Designing a minibinder against TsaE

The target is the tRNA threonylcarbamoyladenosine biosynthesis protein TsaE from a Bacteroidota bacterium.

Target sequence: MEFKFETVTHSPEETFKLGEQFSKYLKPGAVVAFWGDLGTGKTVMIKGICSGLKIDAADVTSPSFTVMNLYTGELPVYHFDFYRIESFEDVLAFDLEDYFYGDGVSLIEWAERIKPYLPEDVIPVVMNRLKPEHRRSENDRSISIGNLTPSVLEALKKGRP

Starting binder sequence: MSRPRVRVKADEAIEEIEEVLEKLDDSDIAKDAKKLRKLAKKLRKKNIGFTIIIEYPNGLIIRVINRPLKR

This is the structural model for those sequences.
Amino acid sequence: MEFKFETVTHSPEETFKLGEQFSKYLKPGAVVAFWGDLGTGKTVMIKGICSGLKIDAADVTSPSFTVMNLYTGELPVYHFDFYRIESFEDVLAFDLEDYFYGDGVSLIEWAERIKPYLPEDVIPVVMNRLKPEHRRSENDRSISIGNLTPSVLEALKKGRP
Amino acid sequence: MSRPRVRVKADEAIEEIEEVLEKLDDSDIAKDAKKLRKLAKKLRKKNIGFTIIIEYPNGLIIRVINRPLKR
């Protein structure tokens, strides 16, 4: 939260590669929460993260009715989408602490539905389209990754692992 | 009443998958997710490829996708 990486990507390929770069800093117990409207590229970045963790990006699907995809790569990846979850009782039944403090990486779409249950060290990824007057193309996306350590922030700025 | 629809694809016959699938709760997605997480963790050590897709009567889906890691 205090340390934040901000950038603009100009294509889905750049968003994917940012996800791959970022994945190198994800350790067991990491929780990444995605914020942004439909079409901002959340799934593209998630595919990049998963690819960096040695999960075939073709296996990573855009959730519509999926509450959880479990992928296994270098680490387990718990890909949640809470879009369809309408009850706090359903969320509580998942015992999310078992995932968040566990052996893998949690990637959460529609995290606003579970905001009270997110850990304090959650890594927020905020994605937006740019306003027409500030963009080079329709594919431009503003991407912010928060709650980073200084060393991870510096590594991301250099484009290096 | 209605049972979840289950699809399985695996590189080989896996007794542990069948045992877990027999114990799925028709109405408790979260408990099923926990069982599937434990299964995937166990089978990851064996480096066996499989996919399990569970579609619940309310339309919700859990997918478990494991691919062998290359050496």

Every structure here is computed, and every statement about binding rests on a prediction rather than a measurement.

1. What happens when the starting binder changes I to V at position 14 and R to W at position 44? Prediction: The design outperforms the start in silico and becomes the baseline. Position 14 has no steady target contact either way. On helix 2, R44 rests against target T72, while W44 also reaches G73, and binder R67 gains a backbone hydrogen bond to T72. A broad ring plausibly covers this patch better, though neither mutation is tested alone.

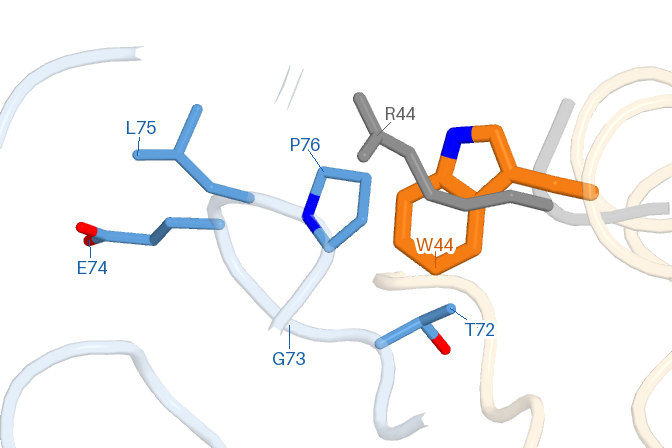
R to W at position 44 beside target T72 and G73, with the old side chain gray, the new one orange and target residues blue. Dashes in these pictures mark polar contacts in a single prediction; a bond that most other predictions lack is treated as absent in the text.

2. How does the binder respond to A to T at position 30 and R to S at position 37? Prediction: Predicted binding is sharply reduced, and no reliable complex emerges. In the baseline, these helix 2 residues touch target A93 and F94, and Y78 and Y99, respectively. Serine is probably too short to replace arginine, while threonine may crowd its neighbors.

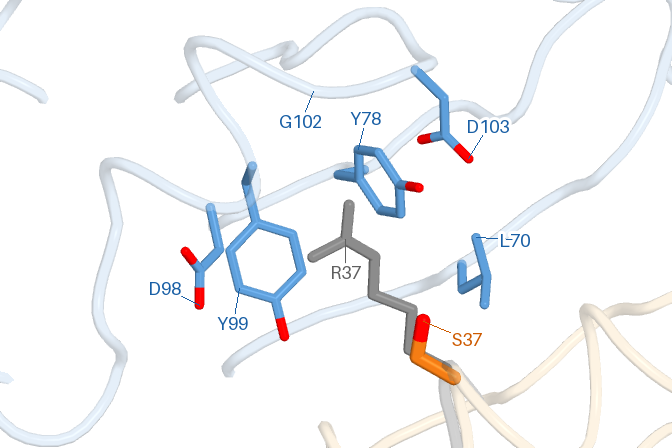
R to S at position 37, overlaid on the baseline pose near target Y78, Y99 and D103.

3. What about R to Y at position 37 with L to I at position 60? Prediction: The predicted effect is strongly negative, leaving the binder's placement uncertain. Tyrosine keeps bulk near target Y78 and Y99 but lacks a positive charge to complement nearby D103. On strand 3, L60 lies against target R84, and isoleucine's different branching could also contribute.

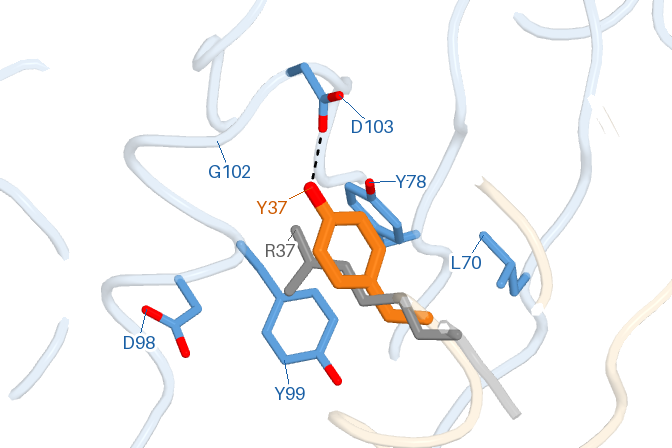
R to Y at position 37 near target Y78, Y99 and D103.

4. What follows from A to W at position 33 and I to V at position 62? Prediction: This pair is expected to hurt greatly, and the model finds no convincing arrangement. A33 on helix 2 sits against target M68, which I62 on strand 3 only grazes. Tryptophan may overfill the space, while valine may fall short of M68.

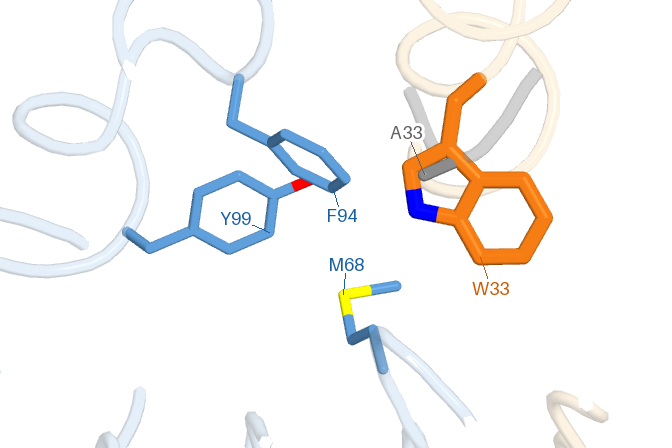
A to W at position 33, overlaid on the baseline pose near target M68, F94 and Y99.

5. How does I to V at position 62 fare with P to I at position 68? Prediction: It underperforms by a wide margin in silico, with no dependable binding mode. The original residues only brush target M68 and T72, respectively, so these contacts explain little. Shortening position 62 or losing a rigid loop proline could be responsible.

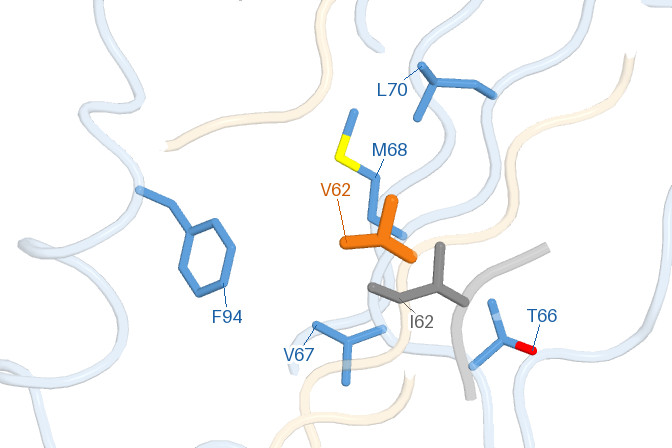
I to V at position 62 near target V67, M68 and F94.

6. What comes of A to G at position 30, I to L at position 62 and I to L at position 65? Prediction: Predicted binding is greatly improved, making this the new baseline. G30 has less contact than alanine with target A93 and F94, but binder I29 now meets F94. L62 settles against target M68, and binder R63 gains contact with T66. L65 keeps isoleucine's packing against target D59 and Y71 and its backbone hydrogen bonds to L70 and T72. A better hydrophobic fit around M68 and F94 may explain the gain.

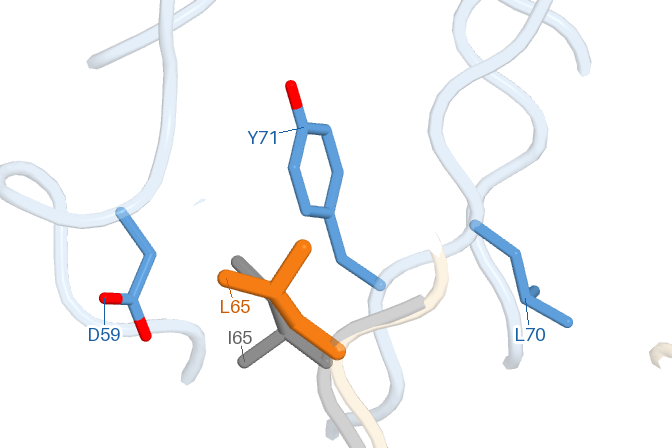
I to L at position 65 beside target D59, L70 and Y71.

7. What is the effect of K to Q at position 34, W to Y at position 44 and L to K at position 60? Prediction: The design falls far below the baseline in silico and cannot be placed reliably. Glutamine cannot form K34's salt bridge with target D95, and tyrosine offers T72 a smaller ring. L60, which touches target V67 in this baseline, becomes a charged residue near R84. Any of these could matter.

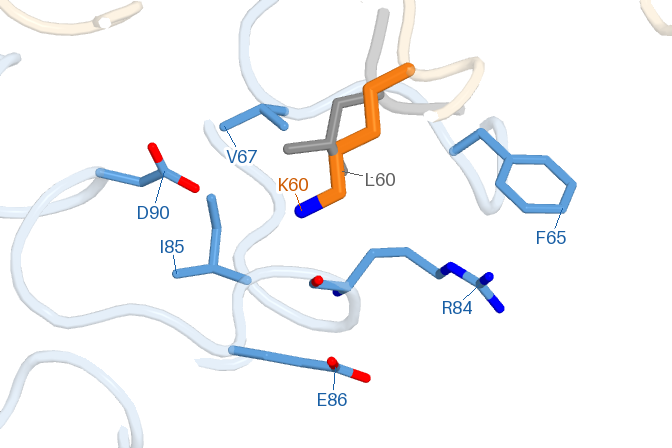
L to K at position 60, overlaid on the baseline pose near target V67 and R84.

8. What if the binder takes K to R at position 41 and L to I at position 65? Prediction: Predicted binding is essentially unchanged, so the baseline stays. R41 preserves the salt bridge to target D103, and I65 matches leucine's contacts. Binder A40 gains contact with target L70, while R63 loses T66. Both positions seem to accept similar side chains, suggesting that design 6 owes more to positions 30 and 62.

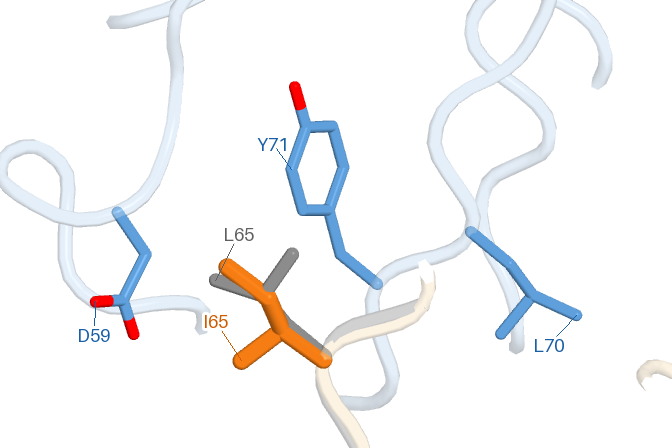
L to I at position 65 beside target D59, L70 and Y71.

9. How do W to F at position 44, L to F at position 62 and N to A at position 66 play out? Prediction: They are expected to hurt substantially, and no trustworthy complex forms. W44 packs against target T72, and N66 at the end of strand 3 hydrogen-bonds to it. A smaller ring and a nonpolar stub could weaken both contacts, while F62 may be too bulky beside target M68.

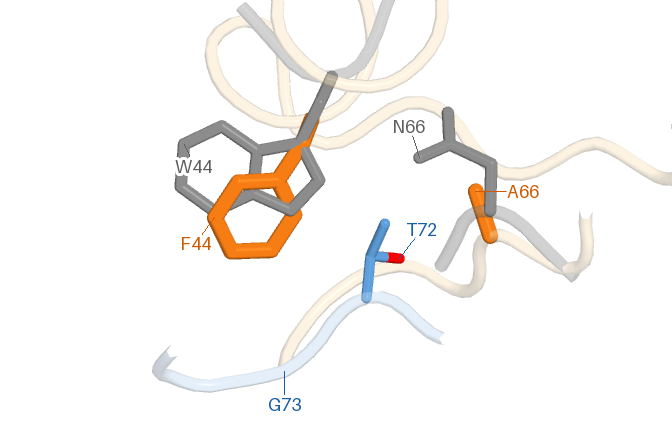
W to F at position 44 and N to A at position 66 near target T72 and G73.

10. What results from R to K at position 37, L to V at position 60 and L to A at position 65? Prediction: Predicted binding is much reduced, with the pose in doubt. R37 hydrogen-bonds to target Y78 and the D98 backbone, packs against Y78 and Y99, and forms a salt bridge with D103. Lysine keeps the charge but probably cannot bridge so many partners. The shorter strand residues may also lose packing against target V67 and Y71.

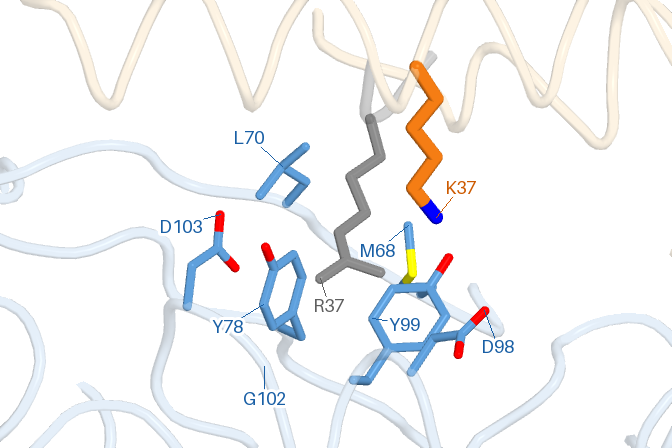
R to K at position 37, overlaid on the baseline pose near target Y78, D98 and D103.

11. What do G to F at position 30, I to S at position 61 and R to F at position 63 do? Prediction: Their predicted effect is heavily negative, and the binding mode is unresolved. On strand 3, I61 packs against target F65 and T66, while R63 hydrogen-bonds to T61 and N69. Serine offers less nonpolar surface, and phenylalanine cannot make those side-chain bonds. F30 may also crowd target A93 and F94.

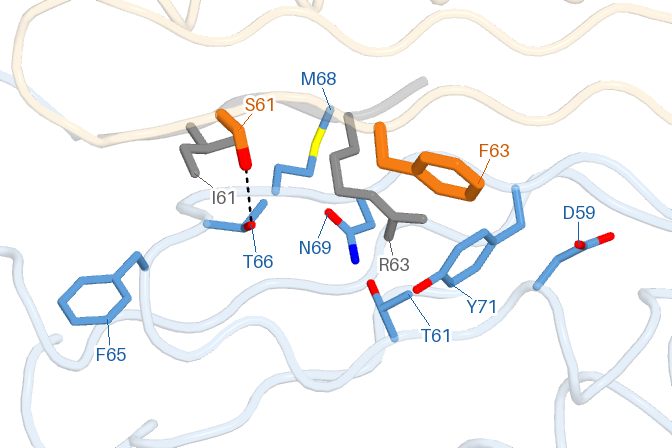
R to F at position 63 and I to S at position 61 near target T61, F65 and N69.

12. Where do K to F at position 31, L to I at position 62 and R to L at position 63 lead? Prediction: The design markedly underperforms in silico, without a settled pose. K31 on helix 2 only skims target A93, so the strand mutations are likelier causes. Isoleucine may fit target M68 less well, and leucine has no polar tip for T61 and N69.

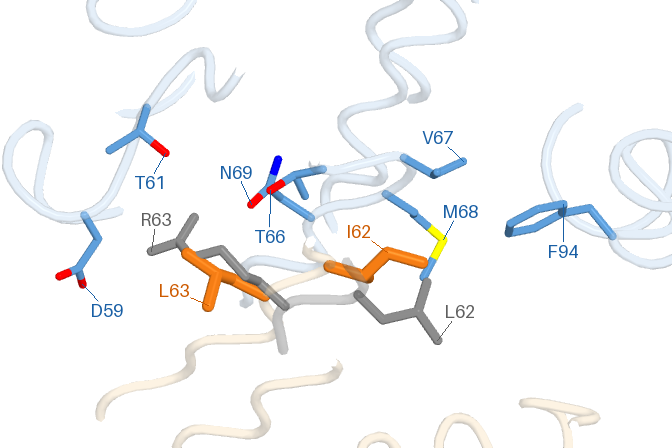
R to L at position 63 and L to I at position 62, overlaid on the baseline pose near target T61, M68 and N69.

13. How does the binder fare with K to R at position 31 and R to I at position 67? Prediction: Predicted binding is strongly reduced, and no credible complex appears. The first mutation is conservative, at a marginal contact with target A93. The second removes the charge behind loop residue R67's salt bridge to target D59, which seems the greater loss.

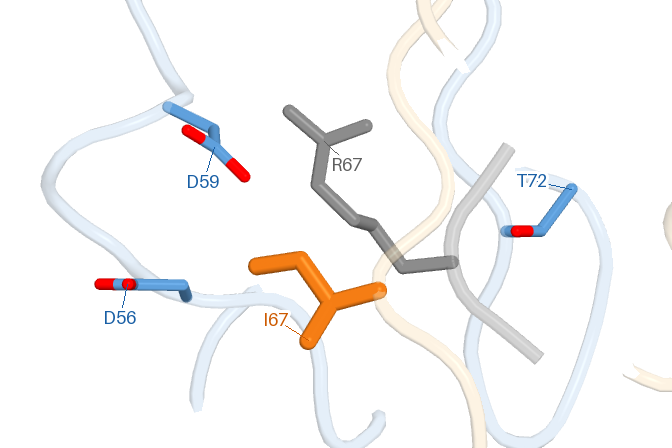
R to I at position 67, overlaid on the baseline pose near target D59 and T72.

14. What about R to E at position 63, L to E at position 65 and L to V at position 69? Prediction: These mutations are expected to hurt badly, leaving the docking uncertain. The glutamates replace R63's bonding partner for target T61 and N69 and L65's nonpolar surface against Y71, and both may be repelled by D59. Valine also shortens the loop residue that touches target G73 and E74.

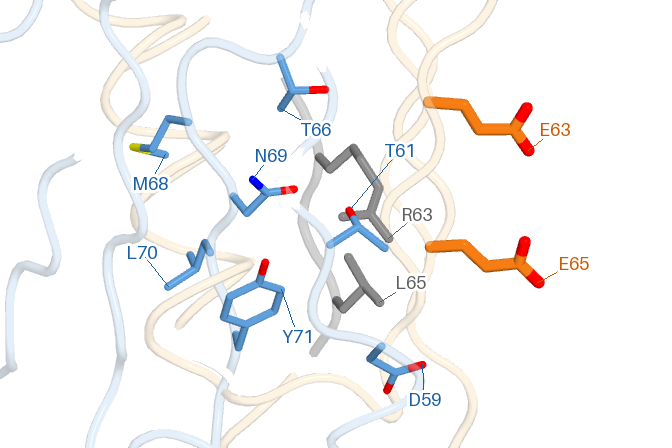
R to E at position 63 and L to E at position 65, overlaid on the baseline pose near target D59, N69 and Y71.

15. What happens with I to H at position 29 and L to I at position 62? Prediction: The predicted effect is large and negative, although the binder still docks. On helix 2, I29 packs against target V67 and F94, whereas H29 meets D90 and F94. I62 only grazes target V67 and M68, and binder R63 loses T66. Both mutations appear to loosen the same hydrophobic cluster.

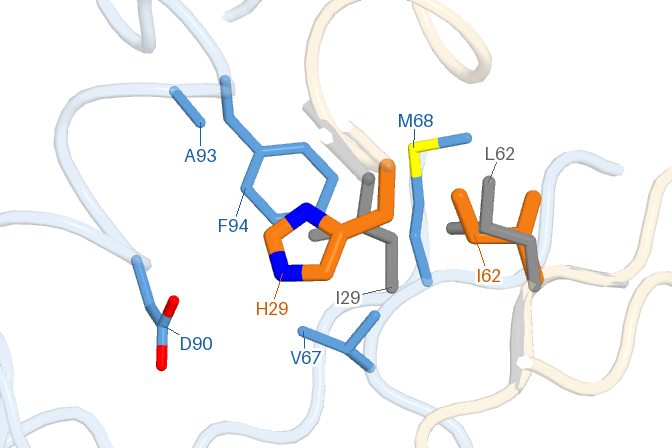
I to H at position 29 and L to I at position 62 near target V67, M68 and F94.

16. What is the outcome of R to K at position 5 and G to T at position 30? Prediction: The design greatly underperforms the baseline in silico. Position 5 has no steady target contact either way. T30 adds hydrogen bonds to the backbone of target A93 and F94 and packs against F94 and D95, while binder R67 and L69 gain packing against D59 and K54. However, binder A33 loses target F94, R63 loses T66, and I61 loses its backbone bond to F65. Threonine may wedge the interface apart despite its new contacts.

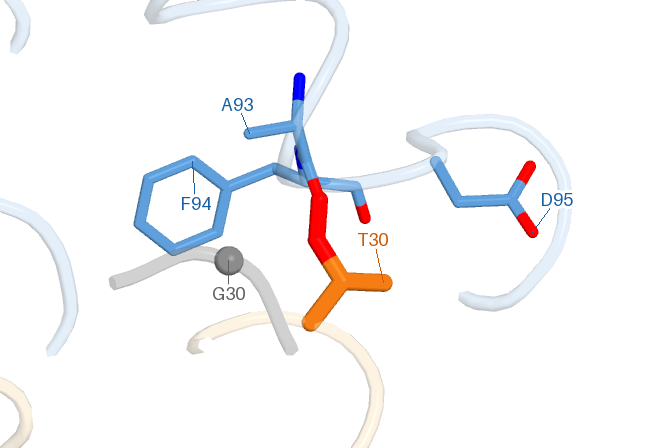
G to T at position 30 beside target A93, F94 and D95.

The best overall is design 6, which also carries the mutations of design 1 and is predicted to bind far better than the start.

Final binder sequence: MSRPRVRVKADEAVEEIEEVLEKLDDSDIGKDAKKLRKLAKKLWKKNIGFTIIIEYPNGLILRVLNRPLKR

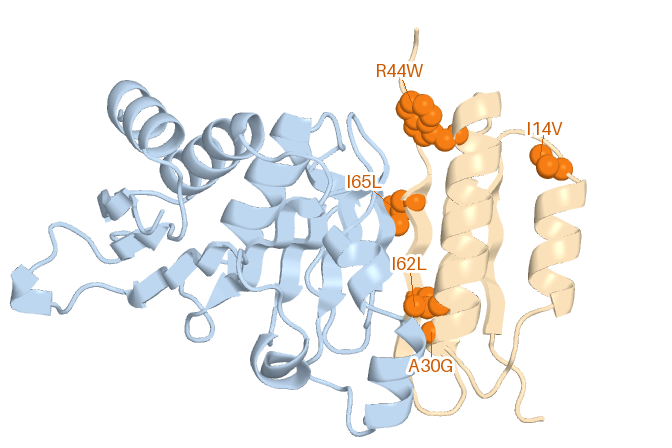
The final complex, with the target pale blue, the binder pale orange and side chains that differ from the start as orange spheres.

What does this target want from a binder? The predictions favor a strand that pairs through the backbone of positions 61, 63 and 65 with the target stretch from F65 to T72. They favor nonpolar side chains at binder positions 29, 60, 61 and 62 against target F65, V67, M68 and F94, especially leucine at 62, with small residues at 30 and 33. Position 65 appears to accept leucine or isoleucine, and W44 and N66 suit target T72.

Positive charges complement the acidic surface: binder K34 meets target D95, R37 and either lysine or arginine at 41 meet D103, and R67 meets D59. Arginine at 37 and 63 also supplies several hydrogen bonds. The predictions disfavor replacing these arginines, adding bulk at 30 or 33, and placing acids near target D59, though each lesson is inferred from mutations made in combination.